Q: The target is an RlpA-like protein double-psi beta-barrel domain-containing protein from Agaricomycetes, and the binder is a 119-residue nanobody.

Target sequence: MFSTTKLFTLAAAALYASSSLVGVHATQATWYQPNGELGACGAPSQNSDLVVALPASKYDGGDNCWRHIGIHYEGKYVDATVVDMCPGCDDNHIDISEGTFEKLADLGDGIIKITWEYAS

Starting nanobody: QVQLQESGGGLVQAGGSLRLSCAASGYTPGVNIMGWYRQAPGKEREFVAAINRSGNPGYADSVKGRFTISRDNAKNTVYLQMNSLKPEDTAVYYCAALLLREKTVYTYWGQGTQVTVSS

This is the structural model for those sequences.
């Protein structure tokens, strides 16, 4: 025990040193068709690829390109790669490929409320 | 405007290696994504690899494990290390830079460098 009673015990410090800090985002997801075209990260994507377009604020000038996100919906999970920017998305909106959306819901649902975090 | 100059192309035997370089000049502070694309005769230009300012890369499936993209931000230069080259890698290789302005991504292209892989 440190004399000043630091913010943790030795056991608590070990638990506090988790491998990552993951911000969970509560947001809506819509779907889109990449159609083999280049996204804002410079790579092409097919409609069946597990990919996402982030709002401009989270695209962050390309700094988050090719990061992976985990998307959660009603007990389902999908890992998707950041490949594009959604100019029409506000900060609480991501646009995911139809392949990604189909892992979570029927395309006819159109818009779903999800949570997501960076997976790496 | 951004100008791009590729170098390092040439003739190499199958199984060999080449390293391409692309130097950016002009207005470079807004350039976050740089990448390599290639075009073989009679084919559409295809994506090879790209890298963001933080060093995170993306690769086409056909080159994963054989090609490595890297960049030197201080020199505004991107590199493509091409190993285990195959005749199918023969193409003109183009450097590109992507610039975001007012929610529009603009792409600037280099003039290209020829890579020829002989069997």
């Amino acid at each position: 025990m440190f004399s000043t009673t630091k913010l943790f015990t030795l056991a608590a410090a070990a638990l506090y040193a988790s491998s990552s800090l993951v911000g969970v985002h509560a947001t809506q997801a819509t779907w889109y068709q990449p159609n083999g075209e280049l996204g804002a990260c410079g790579a092409p994507s097919q409609n069946s690829d597990l990919v996402v377009a982030l709002p401009a604020s989270k695209y962050d000038g390309g700094d988050n390109c090719w990061r992976h996100i985990g998307i959660h919906y009603e007990g389902k999970y999908v890992d998707a790669t950041v490949v594009d920017m959604c100019p029409g998305c506000d900060d609480n909106h991501i646009d995911i490929s139809e392949g990604t959306f189909e892992k979570l819901a029927d395309l006819g649902d159109g818009i779903i409320k999800i949570t997501w975090e960076y997976a790496s | 405007q951004v100008q791009l100059q590729e170098s390092g192309g040439g003739l190499v035997q199958a199984g060999g290696s080449l390293r391409l370089s692309c130097a950016a000049s002009g207005y470079t502070p807004g350039v976050n994504i740089m990448g390599w694309y290639r075009q073989a005769p009679g084919k559409e230009r295809e994506f090879v690899a790209a890298i963001n300012r933080s060093g995170n890369p993306g690769y086409a499936d056909s080159v994963k494990g054989r090609f490595t993209i890297s960049r030197d931000n201080a020199k505004n230069t991107v590199y493509l290390q091409m190993n285990s080259l195959k005749p199918e890698d023969t193409a003109v290789y183009y450097c590109a830079a992507l610039l975001l302005r007012e929610k529009t991504v603009y792409t600037y292209w280099g003039q290209g460098t020829q890579v020829t892989v002989s069997s």

Where on the target is the site?

A: It takes in the target's Leu38 to Pro44, Ala56, Tyr59 to Arg67, and Met85, a mix of strand, helix and loop. Numbering runs sequentially along each chain and follows no antibody scheme. Every structure here, and every gain, loss or lack of change, is computed rather than measured.

Q: Binder Ile33, in CDR1, rests against the target's Gly62, Cys65 and Trp66. What's the likely effect of I33A?

A: Likely a large loss in binding relative to the start. The variant cannot be placed reliably on the target, so its contacts are unknown. Alanine is probably too short to fill the nonpolar space that isoleucine occupies.

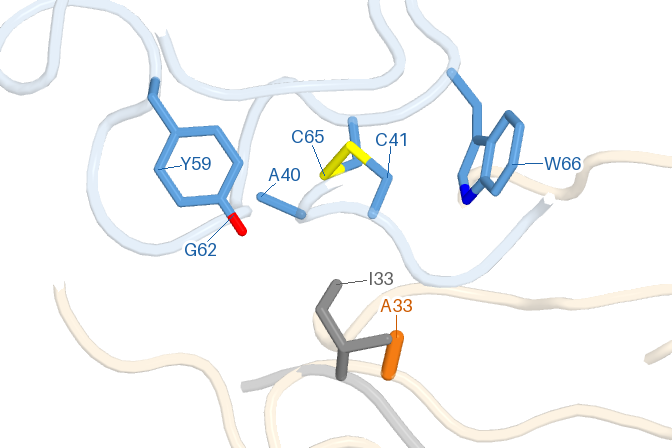
I33A, with the old side chain in gray, the new one in orange and target residues, including Gly62, Cys65 and Trp66, in blue. The close-ups each come from a single predicted structure, whose polar contacts are dashed; some don't hold up in repeat predictions, and the text doesn't count them.

Q: Binder Asn52, in CDR2, hydrogen-bonds to the backbone of target Gly62 and Asp63. Say whether N52H hurts or helps binding.

A: It is predicted to hurt, and no dependable bound arrangement emerges. Histidine can form hydrogen bonds too, but its bulkier ring presumably cannot meet this backbone as the compact amide does.

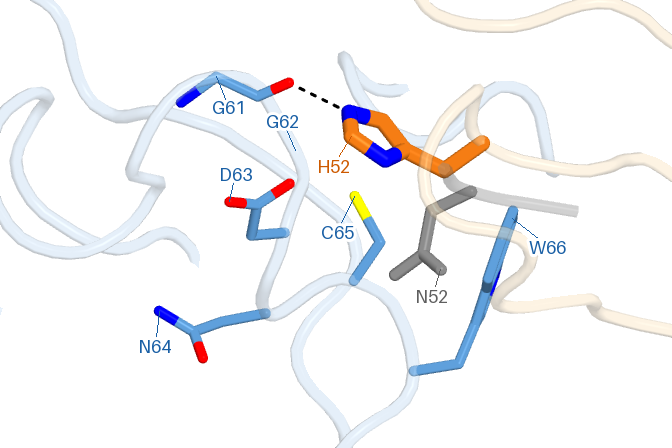
N52H beside the target stretch from Gly61 to Trp66.

Q: Consider N56V, at a CDR2 asparagine that grazes target Asp63, Cys65, Trp66 and Arg67. Does it raise, lower, or preserve binding?

A: Preserves it, by prediction. Valine still brushes target Cys65 and Trp66, while binder Asn32 loses its packing against target Gly62 and its hydrogen bond to Asp63. Those losses seem to cost little, and the start remains the reference.

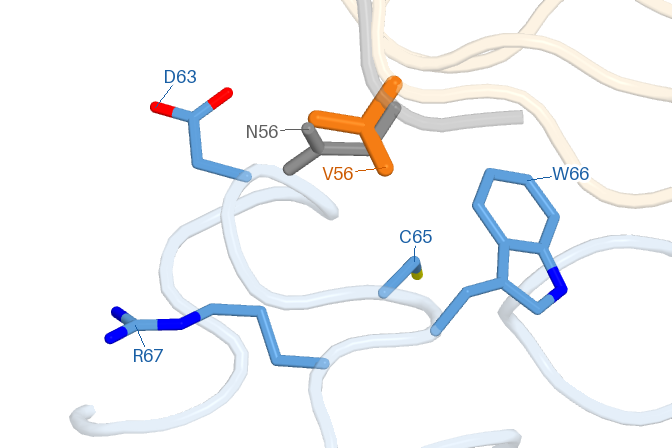
N56V with target Asp63, Cys65, Trp66 and Arg67.

Q: Binder Leu98, in CDR3, makes only light contact with target Gly39, Ala40, Cys41 and Gly42. Is binding enhanced by the L98G variant?

A: No, predicted binding is greatly diminished, and the binder's placement becomes uncertain. Such faint contacts do not explain so large a drop. Leucine may support the shape of CDR3, which a flexible glycine could loosen.

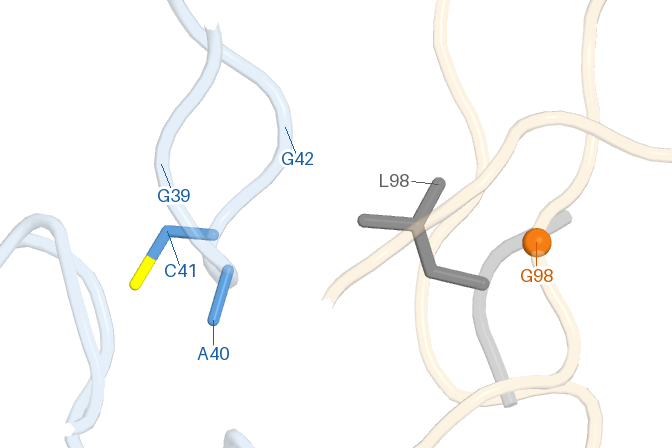
L98G with target Gly39, Ala40, Cys41 and Gly42.

Q: Binder Ser54, in CDR2, just reaches target Asp63. What's the likely effect of S54H?

A: Likely no real change. Histidine lies against target Asp63, but binder Asn32 loses its hydrogen bond to that residue, so the two changes may offset each other.

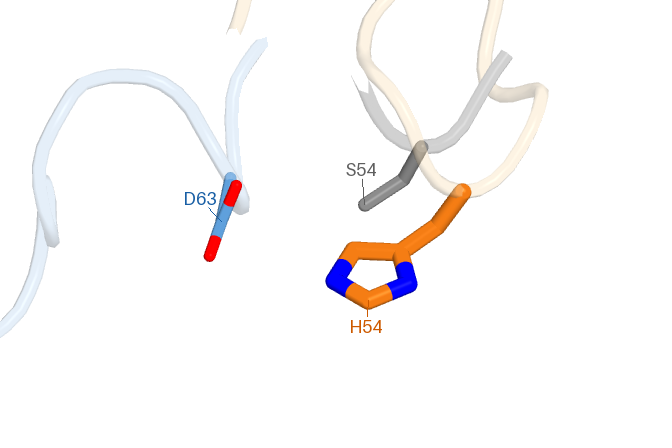
S54H next to target Asp63.

Q: Binder Pro57, also in CDR2, skims target Trp66. Say whether P57I hurts or helps.

A: It helps predicted binding greatly, and this variant becomes the best design so far. Isoleucine itself still only skims Trp66, but neighbouring binder Asn56 gains a hydrogen bond to the backbone of target Cys65. Removing proline's constraint on the backbone may let CDR2 settle more favorably.

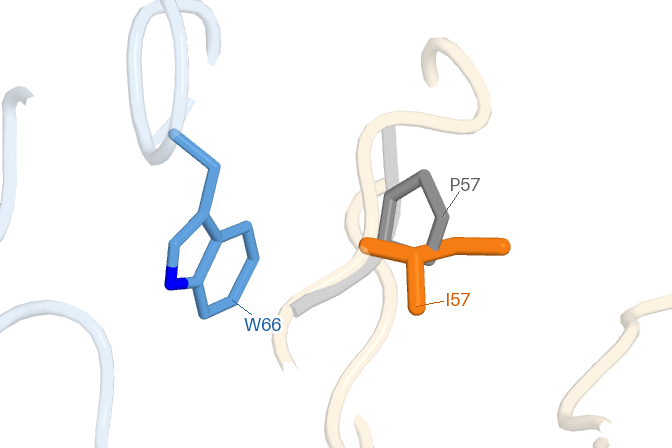
P57I near target Trp66.

Q: With P57I carried forward, consider K103G. This CDR3 lysine leans on target Ala56 and hydrogen-bonds to the backbone of target Pro87. Does the mutation raise, lower, or preserve binding?

A: It is expected to preserve it. Glycine gives up both contacts and has only a glancing one with target Met85, which suggests the lysine contributes little. The mutation is not kept.

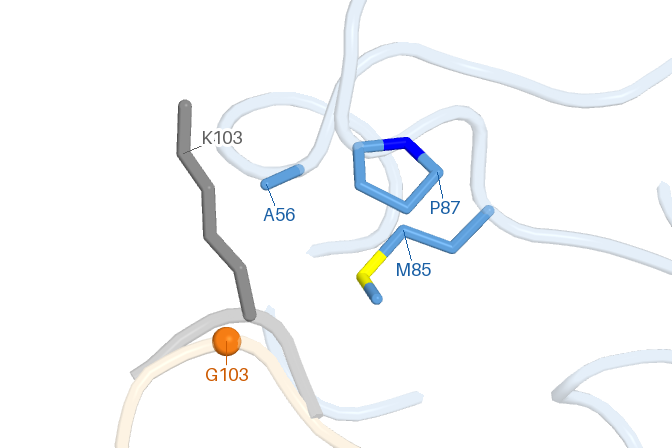
K103G with target Ala56, Met85 and Pro87.

Q: Binder Leu100, in CDR3, sits against target Tyr59, Gly61 and Met85. Is binding enhanced by L100F?

A: Yes, enhanced in the prediction, so L100F joins P57I in the best design so far. Phenylalanine meets the same target residues. Elsewhere, binder Arg53 gains a salt bridge to target Asp63, binder Asn56 hydrogen-bonds to that aspartate's backbone, and binder Ile33 loses its packing against target Gly62. A ring suits tyrosine and methionine as neighbours, though the benefit may come from a small shift in how the whole binder sits.

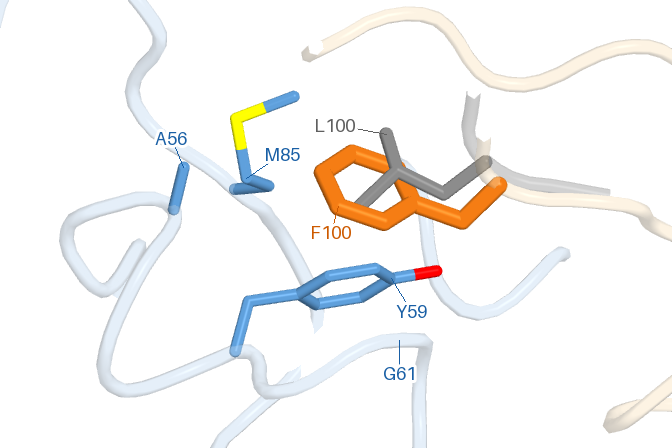
L100F among target Ala56, Tyr59, Gly61 and Met85.

Q: In CDR2, Ser54 lightly contacts target Asp63, and Gly58 lightly contacts target Trp66. What's the likely effect of S54V/G58A?

A: Likely a gain in binding, and both mutations enter the best design so far. Binder Val54 now presses against Asp63 and binder Ala58 against Trp66, while binder Val105 picks up target Tyr59. The added nonpolar bulk plausibly closes small gaps, but neither mutation can be credited alone.

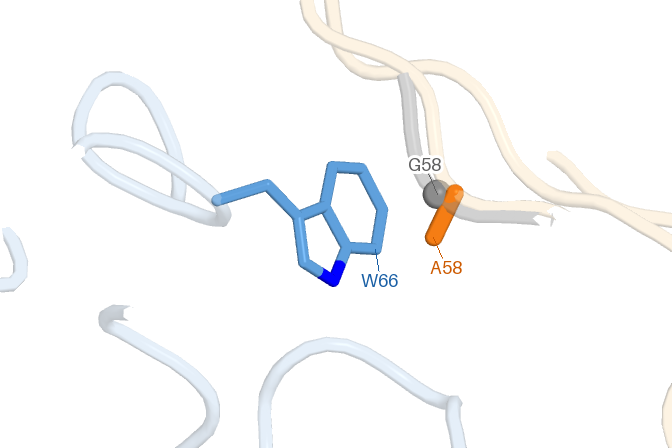
G58A beside target Trp66.

Q: Consider L98R/V105P. Binder Leu98 grazes target Ala40, Cys41 and Gly42, and binder Val105, also in CDR3, rests on target Ala40 and Tyr59. Does the pair raise, lower, or preserve binding?

A: Lowers it, as modelled. Arginine hydrogen-bonds to the backbone of target Gly39 and Ala40 and lies against Gly42, but proline holds no lasting contact. Binder Asn32 also loses its packing with target Gly61, and binder Ile33 with target Cys65. The lost packing may outweigh the new hydrogen bonds, and either mutation could be responsible.

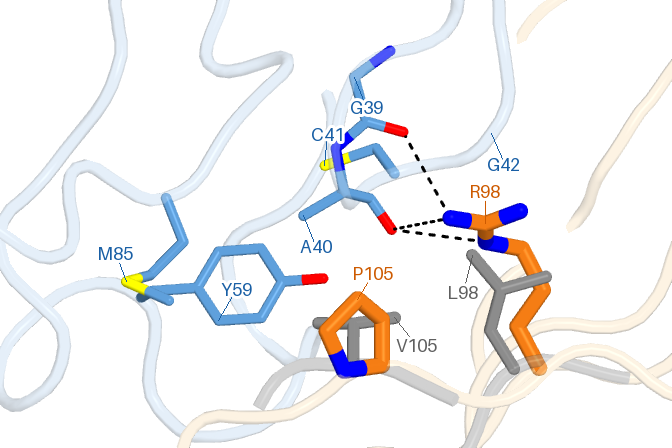
L98R/V105P with target Gly39 to Gly42, Tyr59 and Met85.

Q: Binder Gly30, in CDR1, has no persistent contact with the target. Is binding enhanced by G30N?

A: No, predicted binding is essentially unaltered. Asparagine finds no steady partner either, probably because the position lies outside the interface.

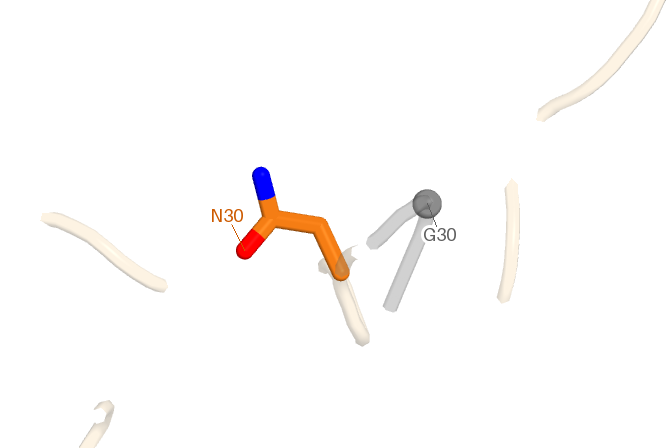
G30N, with no target residue close enough to be drawn.

Q: Binder Val54 lies against target Asp63, and binder Lys103 against target Ala56. What's the likely effect of V54H/K103M?

A: Likely no real change. Histidine keeps the packing with Asp63 and adds a hydrogen bond to it, while methionine meets both target Ala56 and Pro87. The extra contacts bring no evident benefit, perhaps because water competes for these spots.

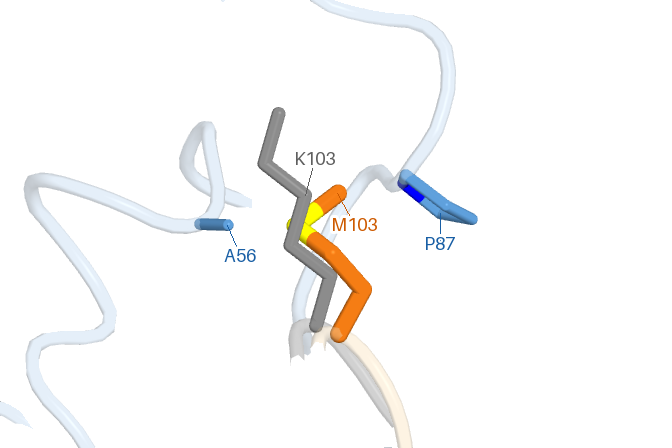
K103M with target Ala56 and Pro87.

Q: Binder Lys103 therefore stays, still against target Ala56. Say whether K103G hurts or helps now that S54V/G58A/L100F is also present.

A: Neither, according to the prediction. Glycine again just brushes target Met85, so the lysine side chain appears dispensable in this background too.

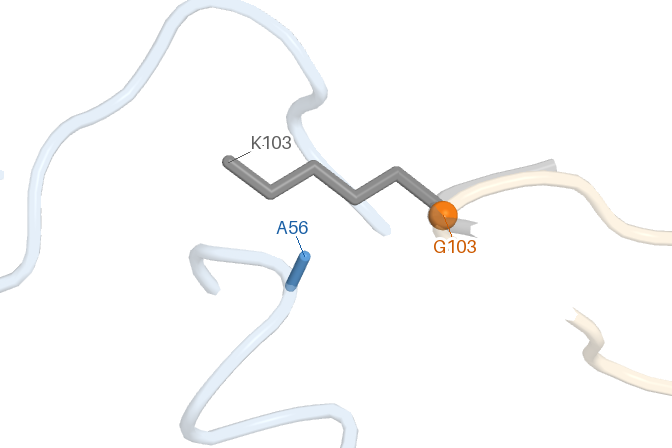
K103G near target Ala56.

Q: Consider G30E, which puts a negative charge at the CDR1 position lacking a steady target contact. Does it raise, lower, or preserve binding?

A: Computed binding is preserved. Glutamate, like glycine and asparagine, does not engage the target, and its charge is probably too distant to matter.

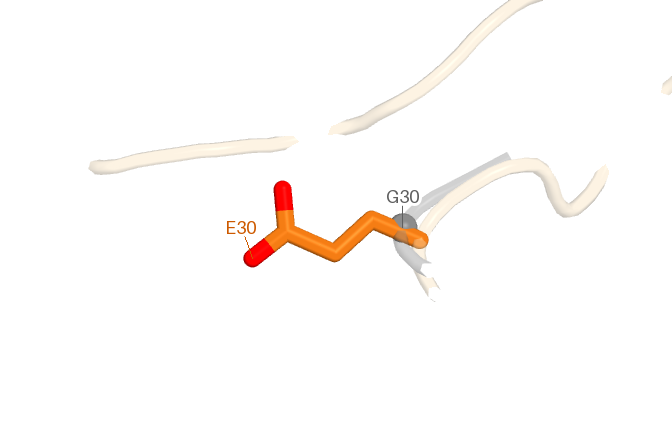
G30E, with no target residue near enough to show.

Q: Binder Ala50, in CDR2, sits against target Trp66. Is binding enhanced by A50Q?

A: No, it is predicted to be sharply diminished. Glutamine contacts target Trp66 and Gly42 and hydrogen-bonds to the backbone of Cys41. However, binder Ile33 loses its packing with Trp66, and the framework's Phe47 with Gly42. The longer side chain seems to wedge into a tight space and displace its neighbours.

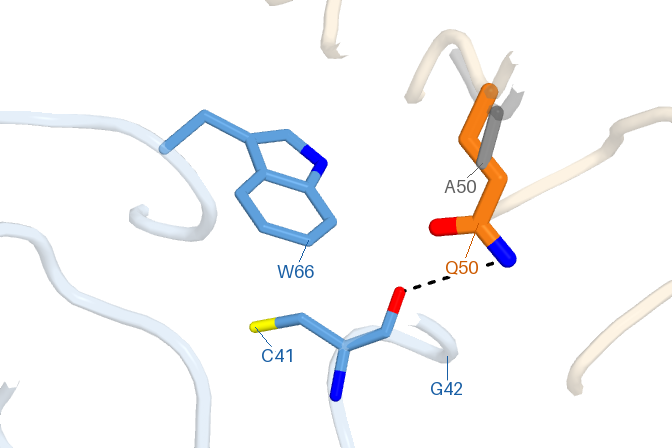
A50Q with target Cys41, Gly42 and Trp66.

Q: Back at binder Val54, which rests on target Asp63, what's the likely effect of V54K?

A: Likely no real change. Lysine lies against the aspartate without forming a salt bridge. An opposite charge nearby is apparently not enough to earn a gain.

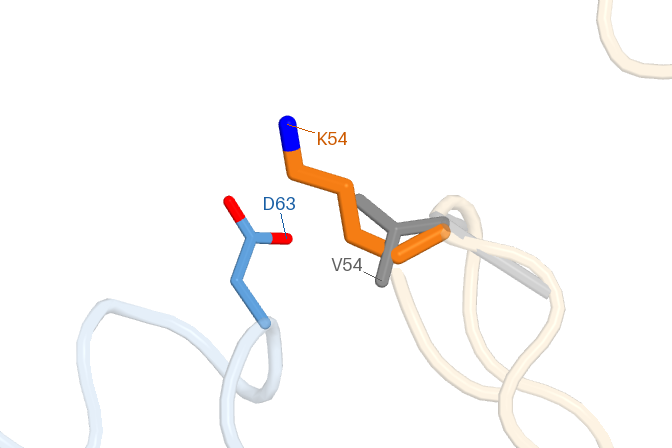
V54K next to target Asp63.

Q: Binder Phe100 contacts target Tyr59, Gly61 and Met85. Say whether F100V hurts or helps.

A: Neither, as computed, so phenylalanine stays. Valine keeps Tyr59 and Met85 but loses Gly61. Binder Lys103 gains packing with target Pro87 and a hydrogen bond to its backbone, while binder Val105 loses target Tyr59. These shifts may balance out. A ring is evidently not required, and the contacts leave unclear why valine matches phenylalanine when leucine trails it in the earlier background.

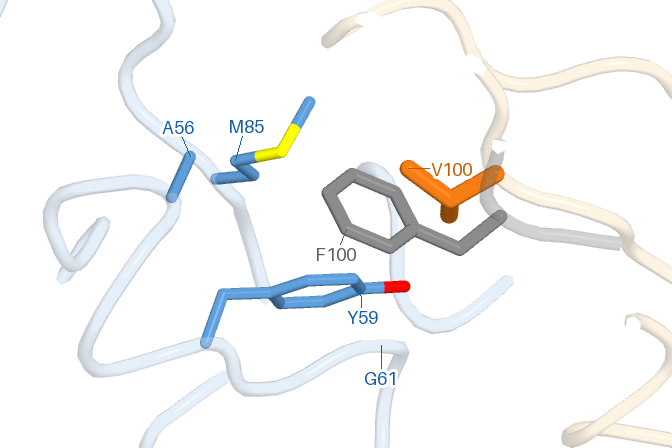
F100V among target Ala56, Tyr59, Gly61 and Met85.

Q: Consider R53K, at the CDR2 arginine that forms a salt bridge with target Asp63. Does it raise, lower, or preserve binding?

A: Preserves it, in the prediction. Lysine only just reaches Asp63 and the salt bridge disappears, which suggests that the bridge adds little.

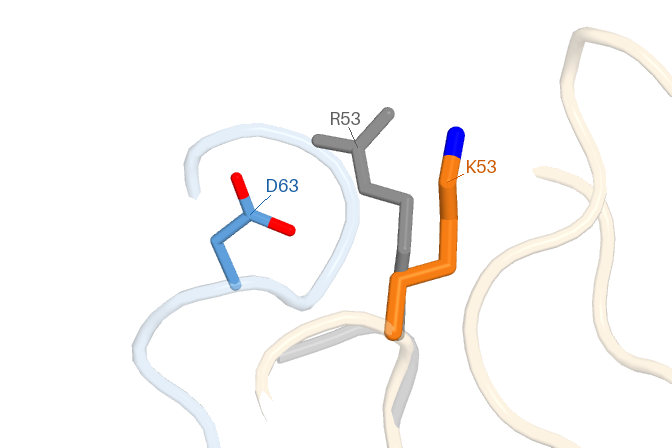
R53K beside target Asp63.

Q: Which design is the best overall?

A: The one carrying S54V/P57I/G58A/L100F. It is predicted to bind far better than the start, and its interface is modelled with confidence.

Its sequence: QVQLQESGGGLVQAGGSLRLSCAASGYTPGVNIMGWYRQAPGKEREFVAAINRVGNIAYADSVKGRFTISRDNAKNTVYLQMNSLKPEDTAVYYCAALLFREKTVYTYWGQGTQVTVSS

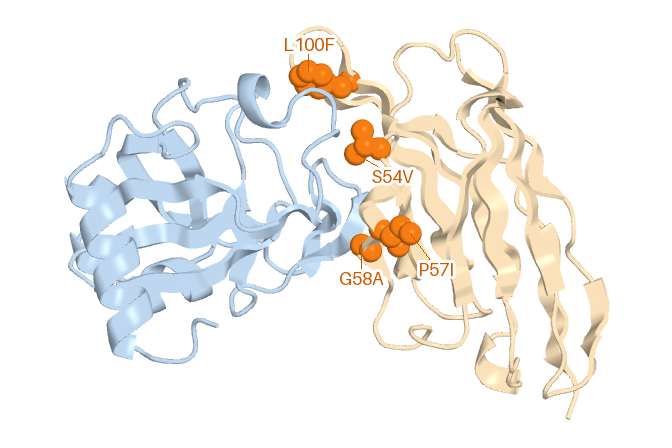
The whole final complex, with the target in pale blue, the binder in pale orange and the side chains of S54V/P57I/G58A/L100F as orange spheres.

Q: What does this target want from a binder?

A: The predictions favor a close fit around target Trp66, with a sizeable nonpolar side chain at binder position 33 and a small one at 50. They also favor hydrogen bonds to the target's backbone, notably from binder Asn52 to Gly62 and Asp63. Binder Asn32 and Asn56 bond to the same loop, and the framework's Tyr37 and Phe47 cover target Leu38 and Gly42 to Pro44, although no variant alters positions 32, 37 or 47.

The predicted gains come from isoleucine in place of proline at binder position 57, from Val54 and Ala58 together, and from phenylalanine at 100, facing target Tyr59 and Met85, where valine does about as well. Binder positions 30, 53, 54 and 103 tolerate the substitutions tried, and added charge at 30 or 54 brings no expected benefit.

The predictions argue against trimming binder Ile33 or Leu98, putting histidine at 52, crowding position 50, or combining L98R with V105P. In those last two cases, new hydrogen bonds arrive as existing packing is lost and predicted binding falls, so the favored designs keep that packing intact.